Designing a nanobody against copper resistance protein C

The target is copper resistance protein C from Gammaproteobacteria: MKSSNVIRSFALVLAIAAGQFSLQVAHAHAALQQSTPAANAVVASPGQIDLVFNETLIPRASRLKLLMKHGSSTMPIENFTTEIVNNGKTLRAKLPGPLAPGVYTVEYRAVGGDNHPMPGSFSFTVR

The starting nanobody, numbered sequentially along its chain, is: QVQLQESGGGLVQAGGSLTLSCAVSGLTFSTYNMGWFRQAPGKEREFVAAISSSGSNAYYTDSVKGRFTISRDNAKNTVFLQMNSLKPEDTAVYYCAADDQAWVGIAKQAEQYDYWGQGTQVTVSS

Co-folded model of the target and the binder:
Amino acid sequence: MKSSNVIRSFALVLAIAAGQFSLQVAHAHAALQQSTPAANAVVASPGQIDLVFNETLIPRASRLKLLMKHGSSTMPIENFTTEIVNNGKTLRAKLPGPLAPGVYTVEYRAVGGDNHPMPGSFSFTVR
Amino acid sequence: QVQLQESGGGLVQAGGSLTLSCAVSGLTFSTYNMGWFRQAPGKEREFVAAISSSGSNAYYTDSVKGRFTISRDNAKNTVFLQMNSLKPEDTAVYYCAADDQAWVGIAKQAEQYDYWGQGTQVTVSS
């Protein structure tokens, strides 16, 4: 009975350690690592927009929209396609034609393996 | 319940034409982008065409550009694929798919679509 206290103490420490290993199963939120164009960049009209994330995205839950600044308002740009590339880590928009010069905002919603939606935005300028 | 029902498939000789239809129920059709995908035996399902919820934008895979036309009738909750100048390589099961356009942009990958029909067989003989 008294030697079981040391064993219970080791079991508790090992259970905490095993629980620590079990709790280390990754529950990471999707986070934007970089974009092309980069945030606040001034670029020639891009043929595509890439959002690179830290983890694999869920394709049907991860989307973006593209907005052009037009005076005090914004206009959605709807003429583009989306796909998930780079082993599921890149949300790509392909633009079939040139963007007019101006300021554009990319709004996105990225969902990774933990099913937690992560919204974000950045802007770039087309010269 | 959301239902997508394809029709219009069949056997046709090379150079011929078919019109596929997809009747959609159980959703607000006018808020969905619609796509056509196809799957040949032993191959993965591939993108064919998609059309925006308003019908203003259409996209095609390169091998069907100029031969296929996607259209939609939002009053009839129906999307169409007019297939002209058919080739034996177009032989496949054709699937209709729906994607919620709460975000803009037309998805080109099957994994991005929420709802699917059961498919209709198109066979093009040489």

All structures and outcomes here are computed predictions, not measurements, and real binding may differ.

What does G105I do in the nanobody's CDR3 loop? Result: it is predicted to be very harmful. Gly105 only grazes the target's Glu78 and Phe80, yet with isoleucine the complex cannot be modelled reliably. There may be no room for a side chain, or the loop may need glycine's flexibility.

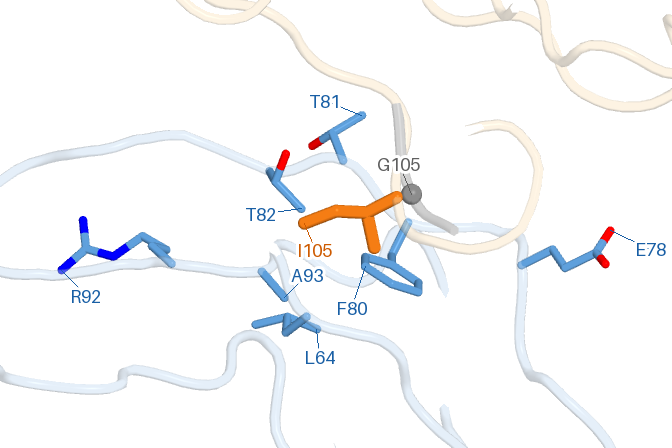
G105I overlaid on the starting pose near target Glu78 and Phe80, with the old side chain gray, the new orange and the target blue. Here and below, any dashes link polar atoms that lie close in one sampled model; only those that persist from model to model count as bonds in the text.

How do W103G and Q109S fare together in CDR3? Result: the pair is predicted to be very harmful. Trp103 originally rests against target Lys65, while Gln109 lies along target Glu83 and Ile84 and hydrogen-bonds to the Ile84 backbone. With both shortened, no dependable binding mode emerges, and this candidate cannot apportion the blame.

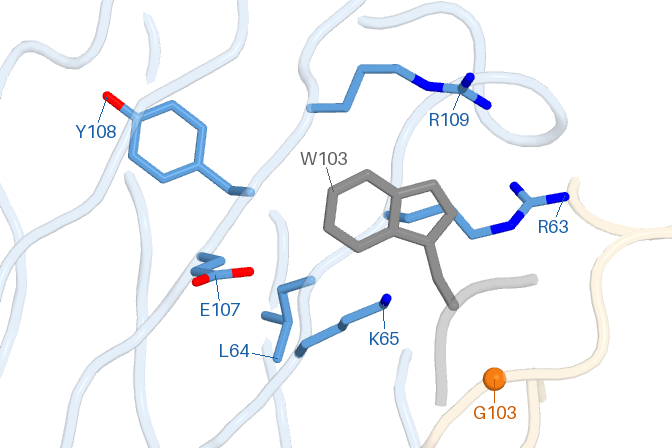
W103G near target Arg63, Leu64 and Lys65.

What about Y59D in CDR2 with D99S in CDR3? Result: considerable harm is predicted. Tyr59 spreads over target Asn79, Phe80, Thr81 and Pro96, adding hydrogen bonds, whereas aspartate reaches only Thr81. Serine gives up Asp99's salt bridge to target Arg63. New hydrogen bonds from CDR2 to target Glu78 apparently cannot compensate.

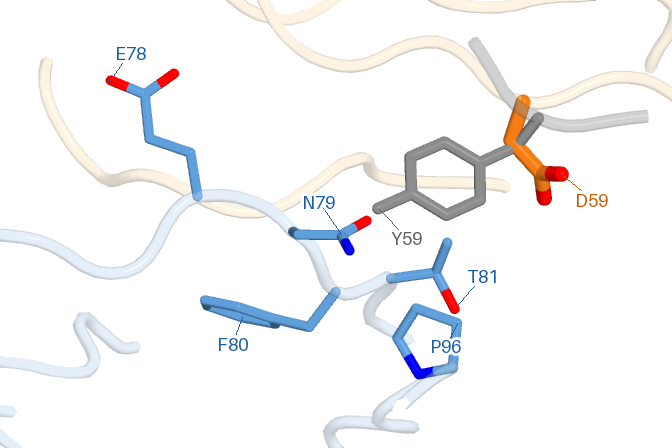
Y59D near target Asn79, Phe80, Thr81 and Pro96.

What happens with Y59S and I106P? Result: this combination is predicted to be highly harmful, leaving the nanobody's placement uncertain. Serine removes Tyr59's ring. In CDR3, Ile106 forms backbone hydrogen bonds with target Phe80 and Thr82, and proline lacks the amide hydrogen such pairing uses. Either mutation could be responsible.

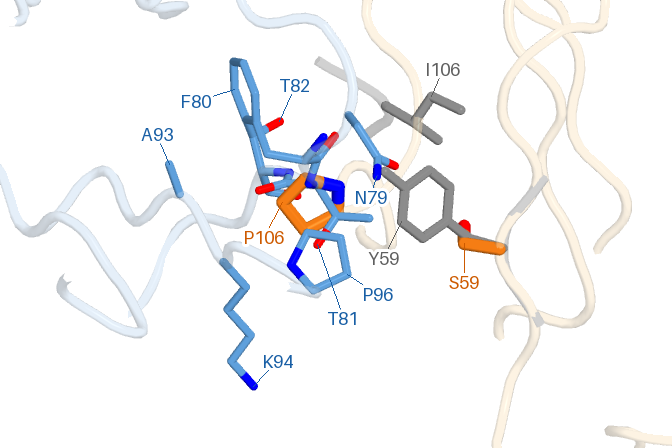
Y59S and I106P overlaid on the starting pose near target Phe80, Thr81 and Thr82.

How does A107I affect CDR3? Result: it is predicted to be very harmful. Ala107 just brushes target Thr82, and the isoleucine version finds no reliable fit. Both neighboring residues bond to the target's backbone, so a branched side chain may pry the chains apart.

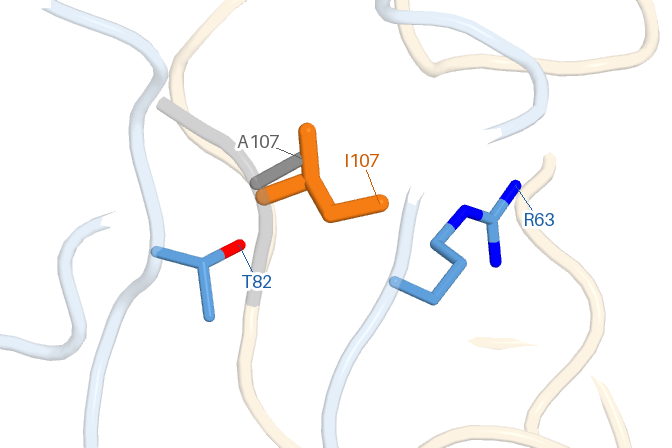
A107I near target Arg63 and Thr82.

What comes of N57I in CDR2 plus E111F in CDR3? Result: the prediction is of substantial harm. Ile57 keeps asparagine's contact with target Asn79 and adds Glu78. Phe111 keeps glutamate's contact with target Pro59 and adds Ile84, although the nanobody's Gln112 loses Pro59. These contacts do not readily explain so large a decline.

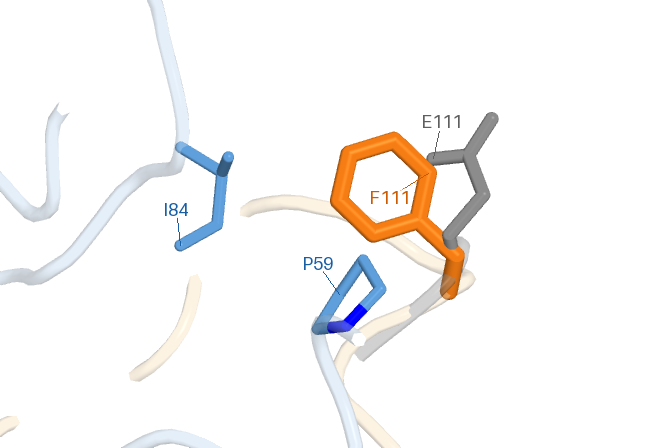
E111F near target Pro59 and Ile84.

What does Q109S do alone? Result: it is predicted to be very harmful. Serine retains the hydrogen bond to the target's Ile84 backbone but no longer lies against Glu83 and Ile84, though the nanobody's Gln112 now touches Ile84. Glutamine's length seems to matter, and this mutation could account for the earlier result with W103G.

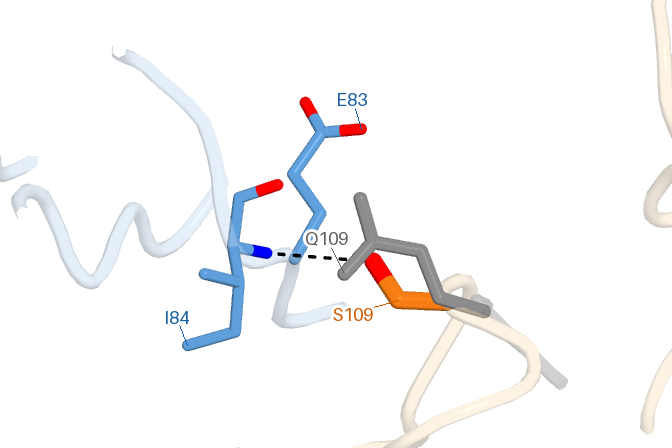
Q109S near target Glu83 and Ile84.

How does G105L fare? Result: leucine is predicted to be severely harmful. Glycine's light touch on target Glu78 and Phe80 gives way to an unresolved complex. Leucine branches farther from the backbone than isoleucine, so the branch point is probably not the issue.

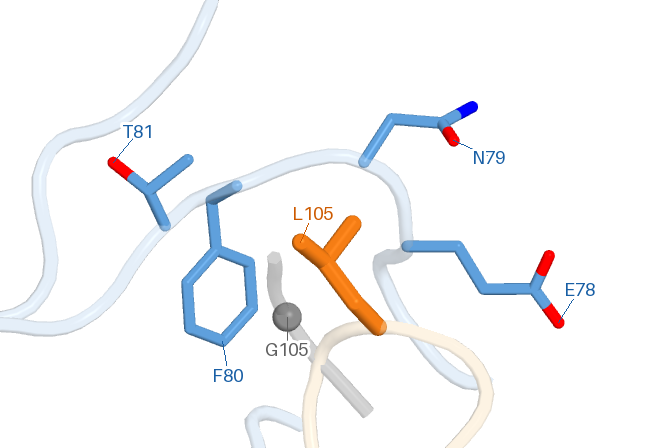
G105L near target Glu78 and Phe80.

What does V104Y change in CDR3? Result: it is predicted to be helpful, and this candidate becomes the working design. Valine touches only target Lys65, while tyrosine extends along the strand over Arg63, Leu64 and Lys65. A flat ring plausibly suits the long hydrocarbon stems of arginine and lysine. Meanwhile, the nanobody's Tyr59 stops resting against target Asn79.

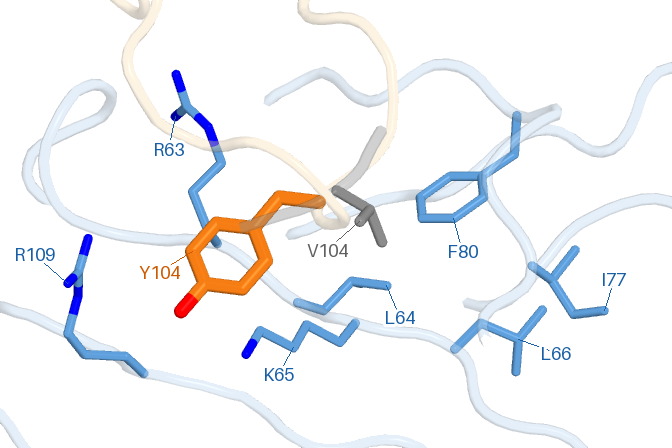
V104Y near target Arg63, Leu64 and Lys65.

What is the effect of W103D? Result: it is predicted to be harmless but no improvement, so Trp103 stays. Aspartate loses tryptophan's contact with target Lys65 and sits near the similarly charged Glu78. Tolerance of both changes suggests that this position contributes little.

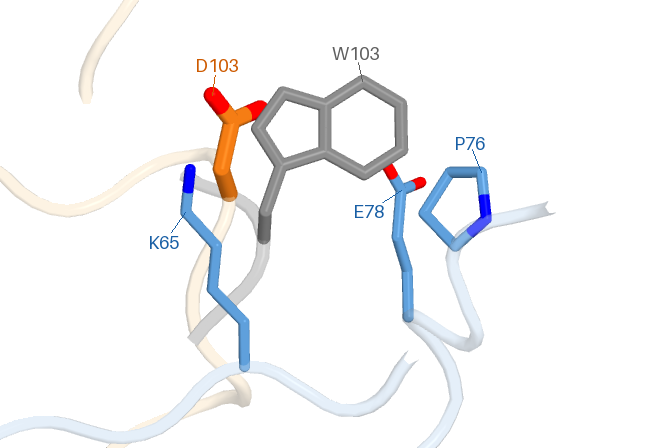
W103D near target Lys65, Pro76 and Glu78.

How do G105Y and E111F work together? Result: they are predicted to be very harmful, with no trustworthy complex. Gly105 skims target Glu78, Phe80 and Thr82, while Glu111 touches target Pro59 and bonds backbone to backbone with Arg60. Earlier substitutions make position 105 a suspect, but Phe111 is not cleared.

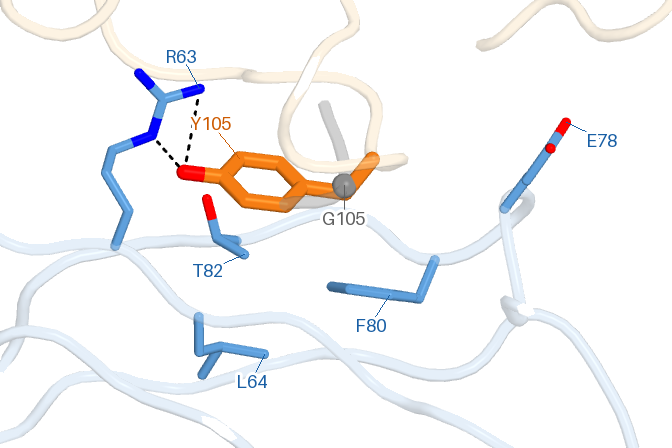
G105Y near target Glu78, Phe80 and Thr82.

What about G105K? Result: great harm is predicted. Lysine could in principle pair with target Glu78, which glycine only grazes, but the nanobody no longer docks convincingly. A flexible, charged side chain seems as unwelcome as a hydrophobic one.

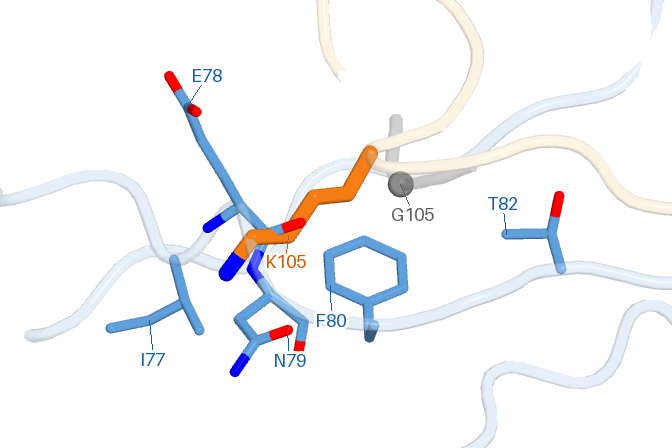
G105K overlaid on the working design's pose near target Glu78 and Phe80.

What follows from Y104E with G105A? Result: the pair is predicted to be very harmful, and the binding mode becomes uncertain. Glutamate removes the ring covering target Arg63, Leu64 and Lys65, while alanine adds a methyl group where glycine skims Phe80 and Thr82. Their effects cannot be separated.

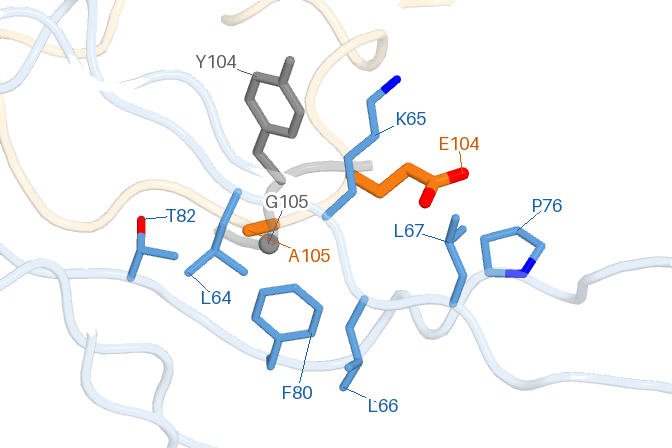
Y104E and G105A near target Leu64, Lys65, Phe80 and Thr82.

How does I106E fare? Result: it is predicted to be highly harmful. Ile106's backbone bonds to target Phe80 and Thr82 should be possible for glutamate too, yet no credible complex forms. Perhaps a negative charge is costly here, or a hydrophobic side chain helps hold the loop in shape.

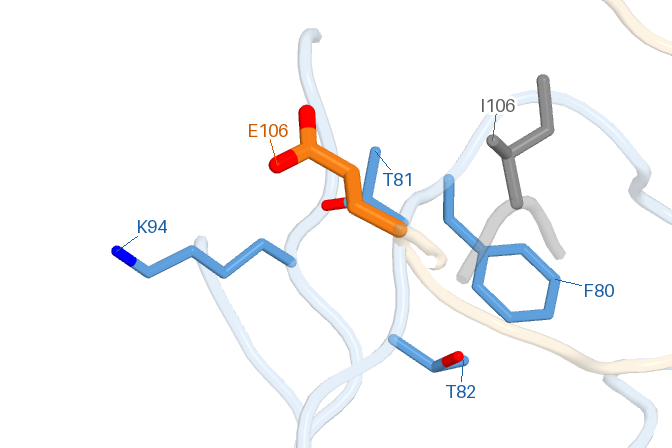
I106E overlaid on the working design's pose near target Phe80, Thr81 and Thr82.

What do Q101F and I106L do in CDR3? Result: together they are predicted to be helpful, and both enter the working design. Gln101 has no lasting target contact, whereas phenylalanine settles against target Ala61 and Arg63. Leu106 preserves the backbone bonds to target Phe80 and Thr82. Elsewhere, the nanobody's Lys108 gains a salt bridge to target Glu83, while Tyr59, Trp103 and Glu111 lose their links to target Asn79, Lys65 and Arg60, respectively. The new ring is a plausible contributor, but neither mutation is tested alone.

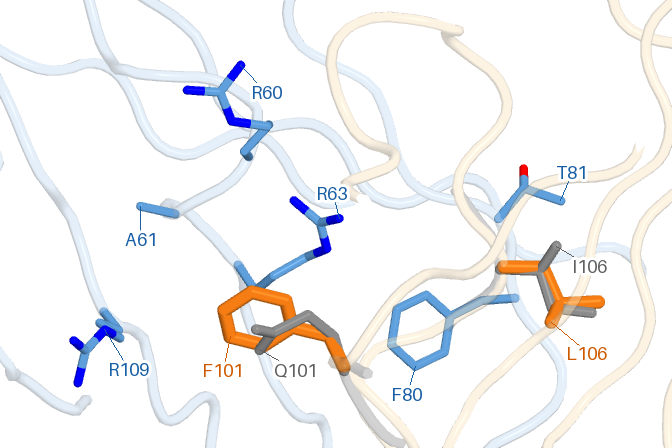
Q101F and I106L near target Ala61, Arg63, Phe80 and Thr81.

What happens with K108T in CDR3? Result: threonine is predicted to be helpful and is carried forward. It gives up lysine's salt bridge to target Glu83 but keeps the contact with Thr81 and the backbone bonding to Thr82. The nanobody's Glu111 regains its backbone bond with target Arg60, and Gln112 bonds to the Thr82 backbone. Threonine favors extended conformations, which may steady the pairing with the target's strand.

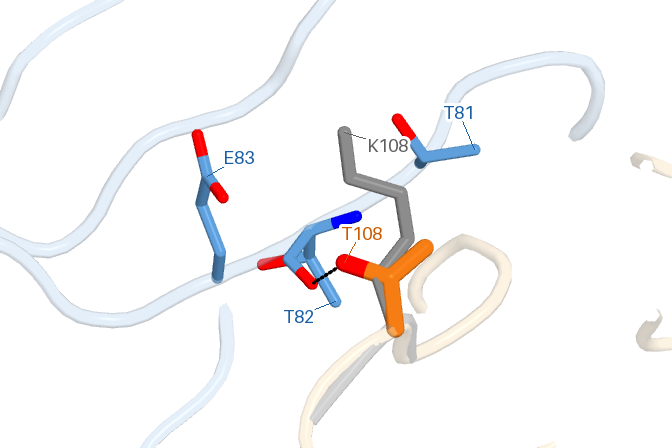
K108T near target Thr81, Thr82 and Glu83.

How does N57D affect CDR2? Result: the mutation is predicted to be harmless, without a gain, so Asn57 remains. Aspartate has nearly the same shape and still touches target Asn79. Its charge near target Glu78 carries no evident cost.

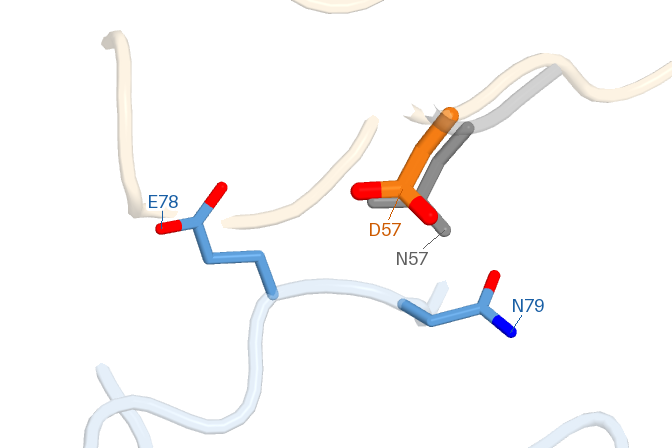
N57D near target Glu78 and Asn79.

What about W103D with Y104F? Result: this candidate is predicted to be harmless, about level with the working design, which is kept. Trp103 by now lies against target Pro76 and Glu78, and aspartate trades those contacts for a like charge near Glu78. Phe104 retains target Lys65 but loses Arg63 and Leu64. Tyrosine's hydroxyl therefore looks dispensable here, and its wider contacts may not fully explain its advantage over valine.

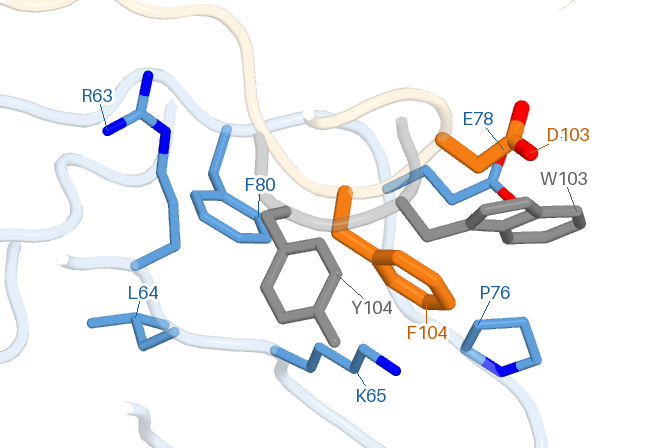
W103D and Y104F near target Arg63, Lys65, Pro76 and Glu78.

The best design overall carries Q101F, V104Y, I106L and K108T. It is predicted to be far better than the start, with a confidently modelled interface: QVQLQESGGGLVQAGGSLTLSCAVSGLTFSTYNMGWFRQAPGKEREFVAAISSSGSNAYYTDSVKGRFTISRDNAKNTVFLQMNSLKPEDTAVYYCAADDFAWYGLATQAEQYDYWGQGTQVTVSS

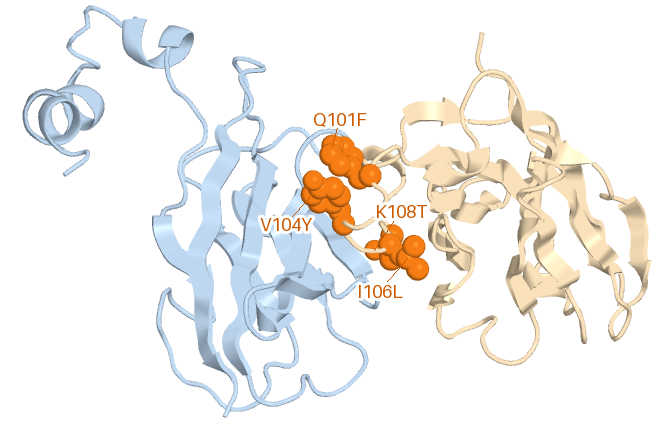
The final complex, with the target pale blue, the nanobody pale orange and the mutated side chains as orange spheres.

For this target, the predictions favor a CDR3 that pairs with the backbone from Phe80 to Ile84. On the nanobody, that means glycine at 105, a small alanine at 107, leucine or isoleucine at 106, threonine over lysine at 108 and a full-length glutamine at 109. They also favor an aromatic ring at 104 beside target Lys65 and, less certainly, one at 101 against Ala61 and Arg63.

The nanobody's Asp99 keeps its salt bridge to target Arg63, Tyr59 rests on Thr81, and Glu111 and Gln112 meet the region from Pro59 to Arg63. These are sensible to retain, though none is mutated on its own. Positions 57 and 103 tolerate aspartate. The changes to avoid are larger residues at 105 or 107, glutamate and probably proline at 106, and serine at 109.